Client: The target has just one tryptophan, on a strand near the start of its chain. What would a binder need to settle beside it?

The target, a RelE family toxin of a type II toxin-antitoxin system from an unclassified Frankia: MKYTFRWRERAVRQLRAIPQPTALALLRALSLLGDDPRRPGSQVKKLAGHEDRYRLRVGDHRLLYEMDDGVLVVLAVGVGHRREVYCGM

The starting binder, a 90-residue miniprotein: EILLIILIKFAKFILSIIQNNDDADYEDDDIDIAIQIAILAFQAYDAGNERKLRKYIRILKRLFERIIRQVDDDDDEDITEFKELIRAFQ

The predicted pose of the binder on its target:
Amino acid sequence: MKYTFRWRERAVRQLRAIPQPTALALLRALSLLGDDPRRPGSQVKKLAGHEDRYRLRVGDHRLLYEMDDGVLVVLAVGVGHRREVYCGM
Amino acid sequence: EILLIILIKFAKFILSIIQNNDDADYEDDDIDIAIQIAILAFQAYDAGNERKLRKYIRILKRLFERIIRQVDDDDDEDITEFKELIRAFQ
Repeated sequence: MKYTFRWRERAVRQLRAIPQPTALALLRALSLLGDDPRRPGSQVKKLAGHEDRYRLRVGDHRLLYEMDDGVLVVLAVGVGHRREVYCGM
Repeated sequence: EILLIILIKFAKFILSIIQNNDDADYEDDDIDIAIQIAILAFQAYDAGNERKLRKYIRILKRLFERIIRQVDDDDDEDITEFKELIRAFQ
């Protein structure tokens, strides 16, 4: 795998509010990003108005992440229900 | 197959610690590392790379042993069963 996953402390705390089956599915979906974390047309969408920020969709929940190609990092910046995860961006 | 079962149990345990332990004093680095290693292990499994998968499971085992010393949950049957499973894994 080309990219390392890192987690902002807030995103880890947000995992606390997610049902465990959904949290497991998010981790599995992250593992499947593998070679192309920017691939459009799947569970991944680039967020407008942000430099290199994306969302990964699993059911009603979203994981927000940013890409840093300089250090090959995918940084999880938010996790939550689709209705709430964009609040406080 | 048995390696995937072990990996899923590690991932569930990590998530349970995050979700059930608001006052955890273990370092953020341990949790961040555990999540990252679990993701890498799933990737190794999906790629069919058993050597890397076994390596990541061993790293998770070491992290689990360190983390579980911070959790007093000896009467949890899932934790007891999980301890037996990882003890059998070399």

Consultant: Each replacement in the binder tests that against the best design so far. Structures and binding effects here are all model predictions, so experiments might disagree.

Client: The starting binder has no reliable pose, so no contacts to go by. Take leucine in place of Ile18 and Ile35, aspartate in place of Tyr26 and valine in place of Ala38. Better, worse or a tie?

Consultant: Better, as predicted, and all four carry forward. Leu18, in the binder's first helix, rests against target Val12, Leu15 and Arg16; Leu35, in the second, meets target Leu27. Asp26 and Val38 make no lasting contact. The leucines plausibly suit this greasy surface, but no replacement can take sole credit.

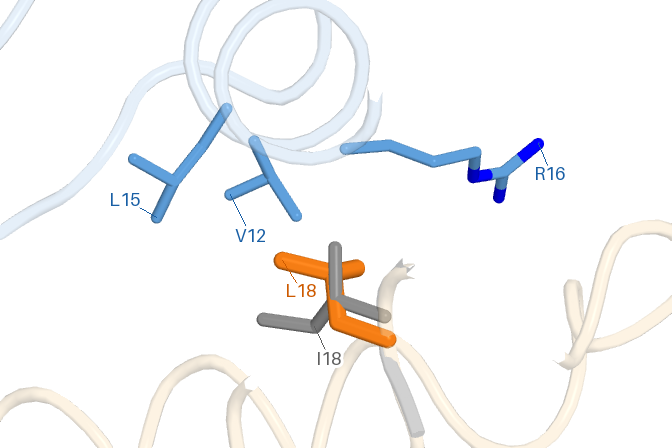
Leucine in place of Ile18 by target Val12, Leu15 and Arg16, with old side chains gray, new ones orange and target residues blue. Only one of the repeated predictions is pictured each time, with dashes for its possible hydrogen bonds; the description keeps to bonds found in a majority of the models.

Client: Binder Gln36, in the second helix, grazes the target strand at Thr4, Phe5 and Arg6. With threonine in its place, is the modelled binder less sticky?

Consultant: No, it is predicted to be stickier, and threonine stays. It lies against target Phe5 and hydrogen-bonds to its backbone, while binder Leu40 also reaches Phe5. A short polar side chain seems to suit the strand's edge, even though binder Glu27 now nears the like-charged target Glu9.

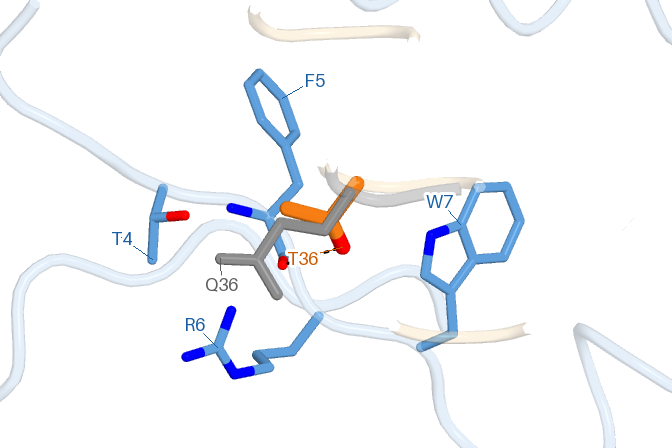
Threonine in place of Gln36, with target Thr4, Phe5, Arg6 and Trp7.

Client: How does asparagine in place of that Thr36, the partner of target Phe5, affect the bound state?

Consultant: The computed bound state is destabilised. Asparagine keeps both interactions, and binder Asp32 gains a salt bridge to target Arg6, but binder Leu40 leaves Phe5. Threonine's shape may matter along with its hydrogen bond.

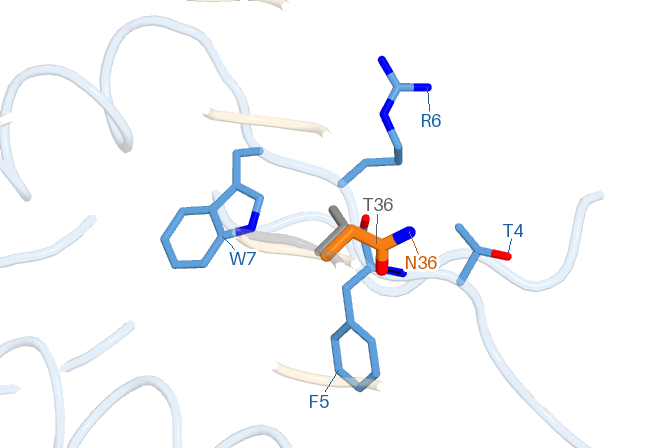
Asparagine in place of Thr36, with target Thr4 through Trp7.

Client: I can only fund designs predicted to bind better. Does lysine in place of Gln19, glutamate in place of Asp22, glutamine in place of Thr36 and isoleucine in place of Val38 qualify? Gln19 touches target Arg16 and hydrogen-bonds to target Ile18's backbone. Thr36 holds target Phe5, while Asp22 and Val38 brush target Arg16 and Leu27 respectively.

Consultant: It doesn't; predicted binding goes down. Glu22 gains a backbone hydrogen bond with target Arg16, and Ile38 changes little. But Lys19 and Gln36 lose their predecessors' hydrogen bonds, and binder Leu40 leaves target Phe5, which probably outweighs the gain.

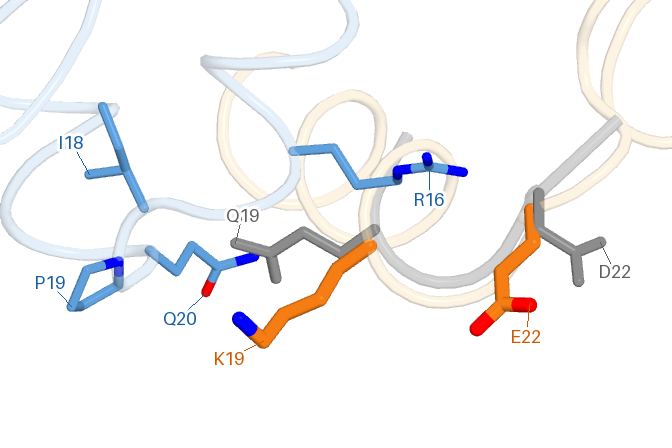
Lysine in place of Gln19 and glutamate in place of Asp22, with target Arg16, Ile18, Pro19 and Gln20.

Client: How would you tag alanine in place of Asp32, which skims target Trp7 and Val12, plus arginine in place of Thr80, off the interface in the fourth helix?

Consultant: Far better in the prediction, so both are kept. Ala32 still only skims those residues, and Arg80 has no steady partner. Binder Asp28 gains a salt bridge to target Arg16, and binder Glu27 no longer crowds target Glu9. Removing a charge beside hydrophobic residues may help, though neither replacement is tested alone.

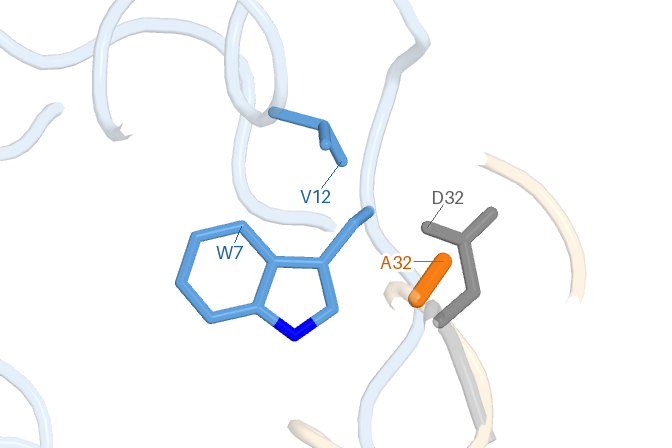
Alanine in place of Asp32, with target Trp7 and Val12.

Client: Binder Leu18 lies against target Leu15 and Arg16, with a backbone hydrogen bond to the latter. Does phenylalanine in its place reduce predicted stickiness?

Consultant: Yes, the modelled binder is less sticky. Only a faint touch on Arg16 remains, suggesting the rigid ring cannot fit where leucine does.

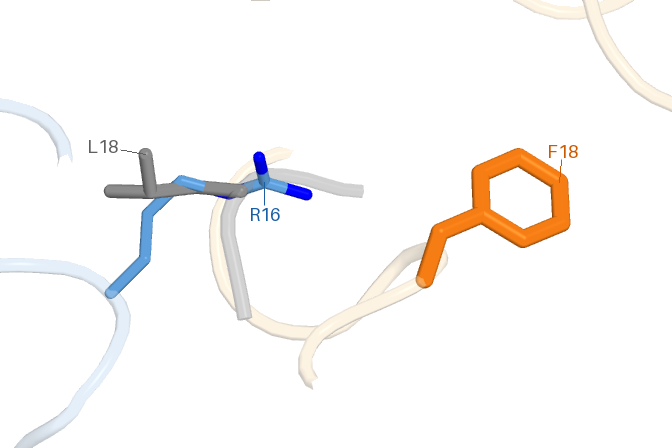
Phenylalanine in place of Leu18 near target Arg16, with the old binder laid onto the new pose.

Client: What happens to the bound state with leucine in place of Thr36, which touches and hydrogen-bonds to target Phe5?

Consultant: It is strongly destabilised in the prediction. Leucine still touches Phe5, but its side chain cannot hydrogen-bond, so it may leave the strand's backbone covered yet unpartnered.

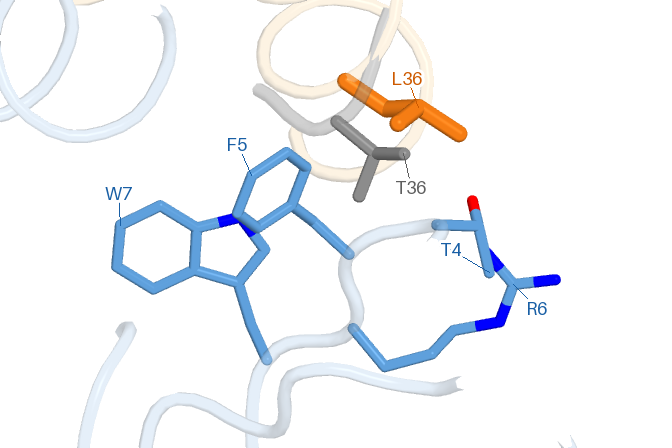
Leucine in place of Thr36, with target Thr4 through Trp7.

Client: Binder Leu15 nestles among target Gln20, Ala23, Leu24 and Leu27; Lys52, in the third helix, has no steady target contact. Is serine in place of Leu15, with aspartate in place of Lys52, worth funding?

Consultant: No, expected binding falls sharply. Ser15 reaches only Gln20, binder Gln19 slips off target Arg16, and Asp52 stays off the interface. Lost hydrophobic packing is the likelier cause, though the two changes aren't separated.

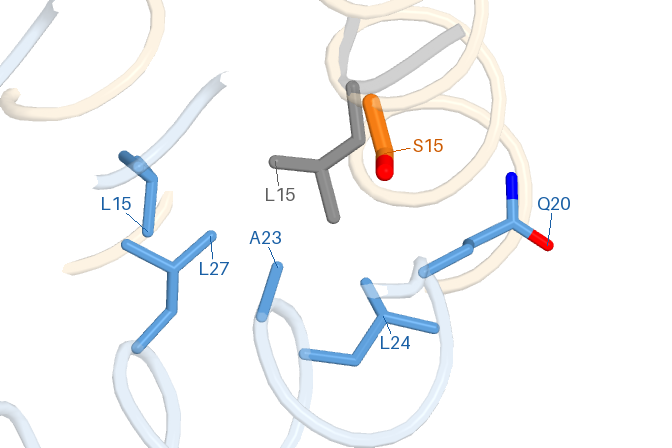
Serine in place of Leu15, with target Leu15, Gln20, Ala23, Leu24 and Leu27.

Client: Give a verdict on lysine in place of Asp28, the salt-bridge partner of target Arg16, and valine in place of Ile39, which contacts target Phe5, Trp7, Leu27, Leu30 and Ser31.

Consultant: Predicted worse. Lys28 loses the bridge and just grazes target Glu9, while the shorter Val39 misses Trp7. Either loss could matter. Binder Asp22 takes up a bridge to Arg16 and binder Leu18 reaches target Val12, apparently without compensating.

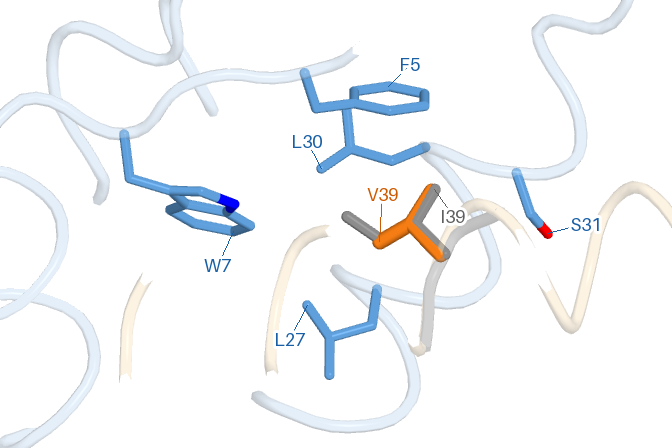
Valine in place of Ile39, with target Phe5, Trp7, Leu27, Leu30 and Ser31.

Client: Binder Lys12 lies along target Gln20 and Leu24, with a backbone hydrogen bond to Gln20. Is the binder expected to be less sticky with glycine in its place?

Consultant: Yes, by prediction. Glycine hardly meets Gln20. Lysine's long carbon chain probably supplies useful packing, and glycine may also loosen the first helix.

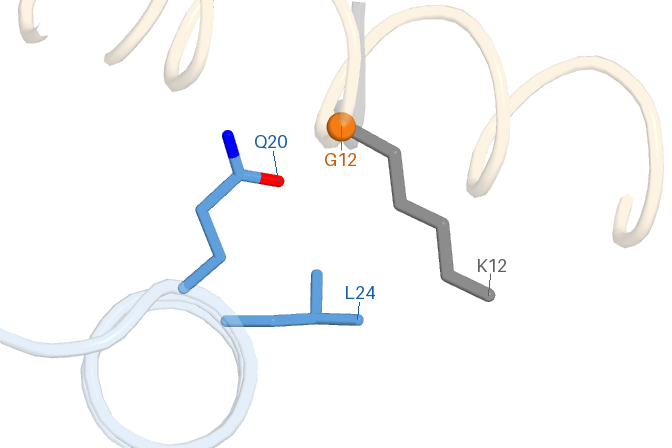
Glycine in place of Lys12, with target Gln20 and Leu24.

Client: Binder Phe42 covers target Leu24, Arg28 and Ser31. Gln43 hydrogen-bonds to target Tyr3 and touches Phe5 and Ser31. How does the bound state respond to tryptophan in place of both?

Consultant: The modelled complex is destabilised. Trp42 loses Leu24. Trp43 gives up the hydrogen bond and lies against target Met1, Tyr3, Gly34 and Asp35 instead. The larger rings seem to trade away better-fitting contacts.

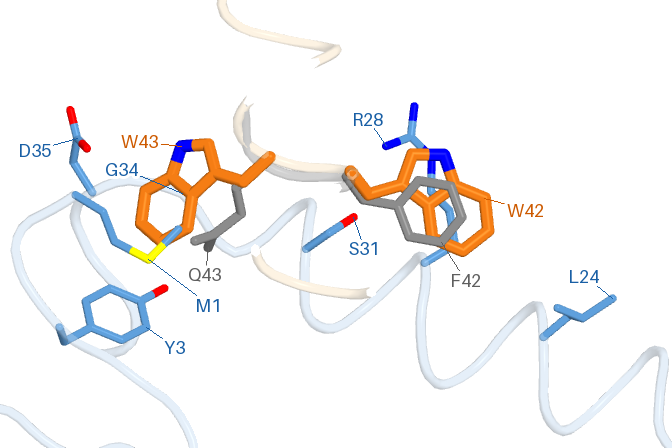
Tryptophan in place of Phe42 and Gln43, with target Tyr3, Leu24, Arg28, Ser31 and nearby residues.

Client: Does valine in place of Ala32, which lightly touches target Trp7 and Val12, earn my budget?

Consultant: It doesn't; computed binding drops. Valine does pack against both, but the neighbouring contacts rearrange. Binder Ala24 and Asp25 reach target Arg16 and Arg13 respectively, while binder Asp28 loses its salt bridge and Asp26 approaches the like-charged target Glu9. The extra bulk may nudge the helix out of position.

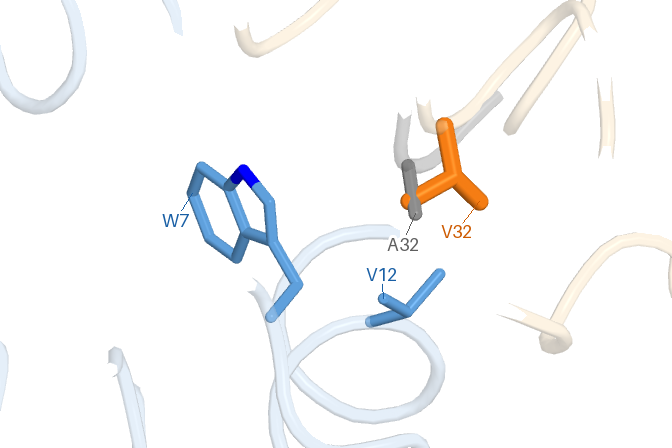
Valine in place of Ala32, with target Trp7 and Val12.

Client: Better, worse or tied for glycine in place of Ala11, which brushes target Leu24, and glutamine in place of Phe42, which covers target Leu24, Arg28 and Ser31?

Consultant: Far worse, as modelled. Gln42 keeps Arg28 and Ser31 but loses Leu24, which Gly11 only brushes. Binder Leu18 gains target Val12. Losing the ring's hydrophobic cover probably hurts, and glycine may weaken its helix too.

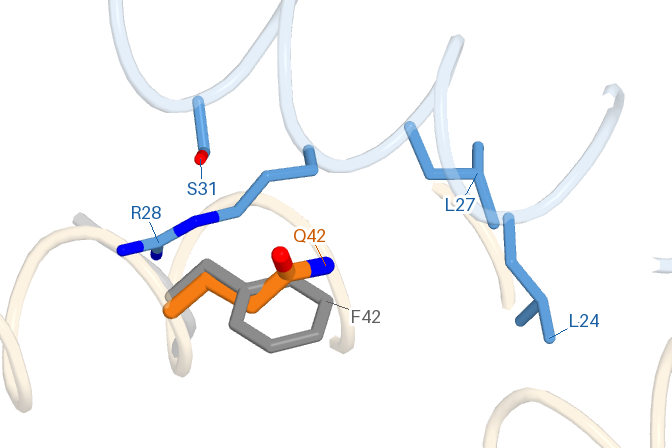
Glutamine in place of Phe42, with target Leu24, Leu27, Arg28 and Ser31.

Client: Take glycine in place of Ala11, now with valine in place of Ala24, glutamate in place of Ile33 and arginine in place of Glu84. The alanines graze target Leu24 and Arg16 respectively; the others have no steady contact. Is the modelled binder less sticky?

Consultant: Yes, less sticky in the prediction. Contacts at those positions are unchanged, so any explanation is indirect. Binder Leu18 gains target Val12, but binder Asp28 loses its bridge to Arg16 and Gln43 leaves target Phe5, suggesting a shifted fit.

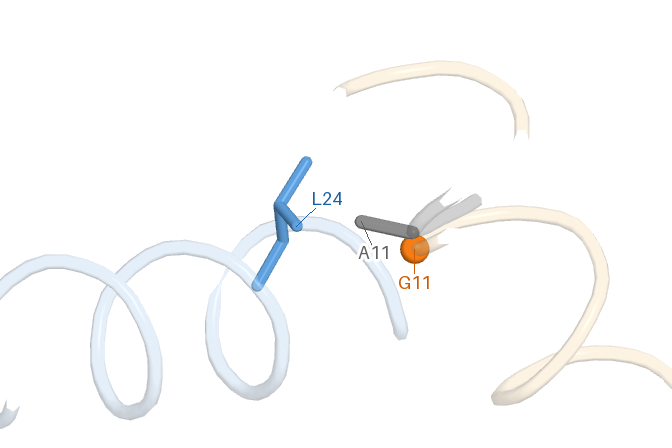
Glycine in place of Ala11, with target Leu24.

Client: Binder Asp22, in a loop, now has no lasting target contact. What does asparagine in its place do to the bound state?

Consultant: The predicted bound state is about the same, and aspartate stays. Asparagine finds no partner either, so this charge appears to matter little.

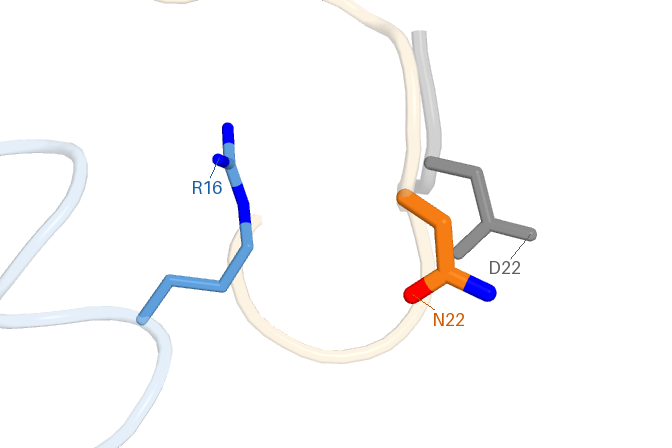
Asparagine in place of Asp22, with target Arg16.

Client: Binder Asp46, in the second helix, just reaches target Ser31 and Leu32. Should I pay for tyrosine in its place?

Consultant: No, predicted binding goes down. Tyrosine packs against both and hydrogen-bonds to target Arg28, so the contacts don't explain the decline.

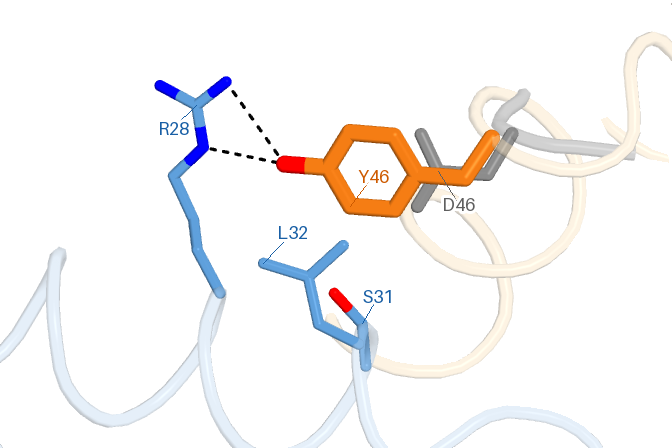
Tyrosine in place of Asp46, with target Arg28, Ser31 and Leu32.

Client: How do you rate glutamate in place of Lys12, methionine in place of Leu18, histidine in place of Gln19 and proline in place of Lys52? On the target, Lys12 holds Gln20 and Leu24, Leu18 holds Leu15 and Arg16, and Gln19 holds Arg16 and Ile18. Lys52 has no steady partner.

Consultant: Worse, by prediction. Met18 preserves leucine's contacts, but Glu12 loses Leu24 and the hydrogen bond to Gln20. His19 bonds to the backbone of target Arg16 instead of Ile18. Pro52, off the interface, could disturb the third helix. The blame can't be apportioned.

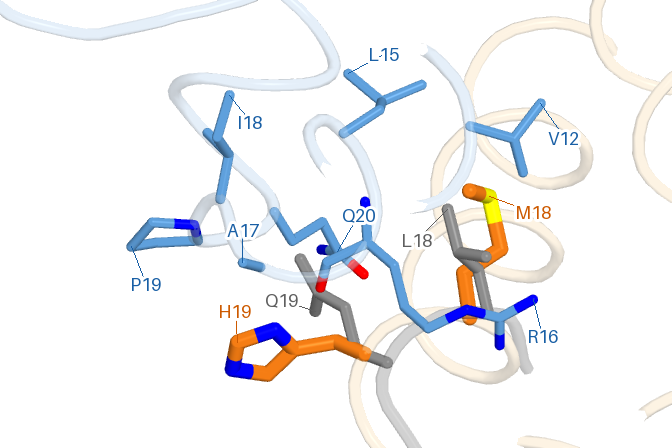
Methionine in place of Leu18 and histidine in place of Gln19, with target Val12 and Leu15 through Gln20.

Client: Binder Ser16 grazes target Gln20, and Asp46 grazes target Ser31 and Leu32. Does computed stickiness fall with glutamate in place of Ser16 and threonine in place of Asp46?

Consultant: Yes, it is expected to. Glu16 still grazes Gln20 and Thr46 only Leu32, while binder Phe42 loses target Ser31. That small loss may contribute.

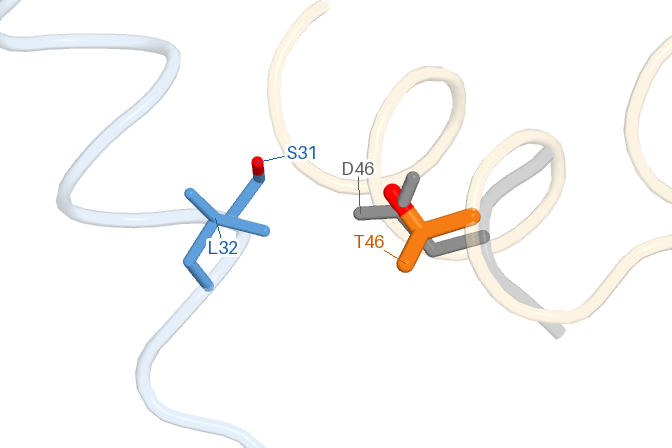
Threonine in place of Asp46, with target Ser31 and Leu32.

Client: Consider alanine in place of Lys12, valine in place of Leu18, phenylalanine in place of Ile39 and glutamate in place of Asp46. The first two grip the target from Leu15 to Leu24, Ile39 sits among target Phe5, Trp7, Leu27, Leu30 and Ser31, and Asp46 skims target Ser31 and Leu32. How does the bound state fare?

Consultant: It is greatly destabilised in the prediction, with no reliable pose to read contacts from. Shrinking two contact residues while enlarging a closely surrounded one may be too much together.

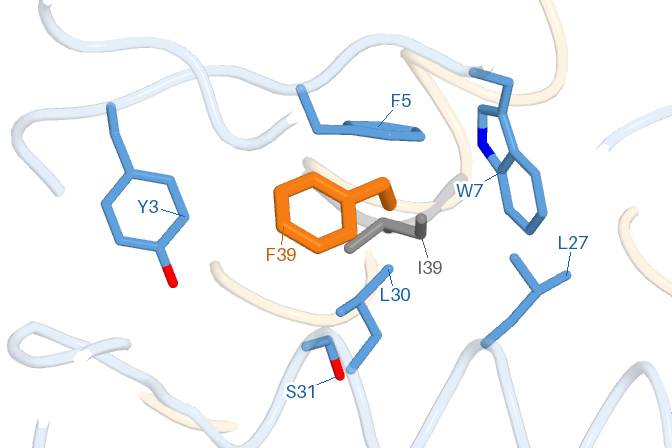
Phenylalanine in place of Ile39, with target Tyr3, Phe5, Trp7, Leu27, Leu30 and Ser31.

Client: Which design comes out best overall?

Consultant: The one carrying Leu18, Asp26, Ala32, Leu35, Thr36, Val38 and Arg80. It is predicted to bind far better than the start, with a confidently modelled interface.

Its sequence: EILLIILIKFAKFILSILQNNDDADDEDDDIAIALTIVILAFQAYDAGNERKLRKYIRILKRLFERIIRQVDDDDDEDIREFKELIRAFQ

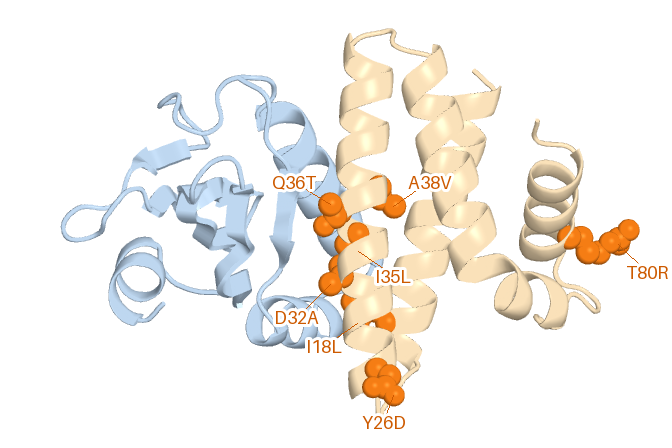
The final complex, target pale blue and binder pale orange, with side chains that differ from the start as orange spheres.

Client: So what does this target want from a binder?

Consultant: The predictions favor closely fitted hydrophobic side chains from two helices. Binder Leu35 and Ile39 meet the target's Trp7 and Leu27, binder Leu15 and Phe42 cover target Leu24, Leu18 lies by target Leu15, and Leu40 by target Phe5. Polar contacts surround them: binder Thr36 to the backbone of target Phe5, Gln43 to target Tyr3, Asp28 to target Arg16, Gln19 to the backbone of target Ile18, and the long Lys12 along target Gln20.

Single replacements most clearly support lysine at binder position 12, leucine at 18, a small alanine at 32 and threonine at 36; the other preferences rest on contacts or combined changes. The predictions argue against extra bulk at 18, 32, 42, 43 and 46, polar residues at 15 and 42, glycine in the first helix, and a purely hydrophobic side chain at 36.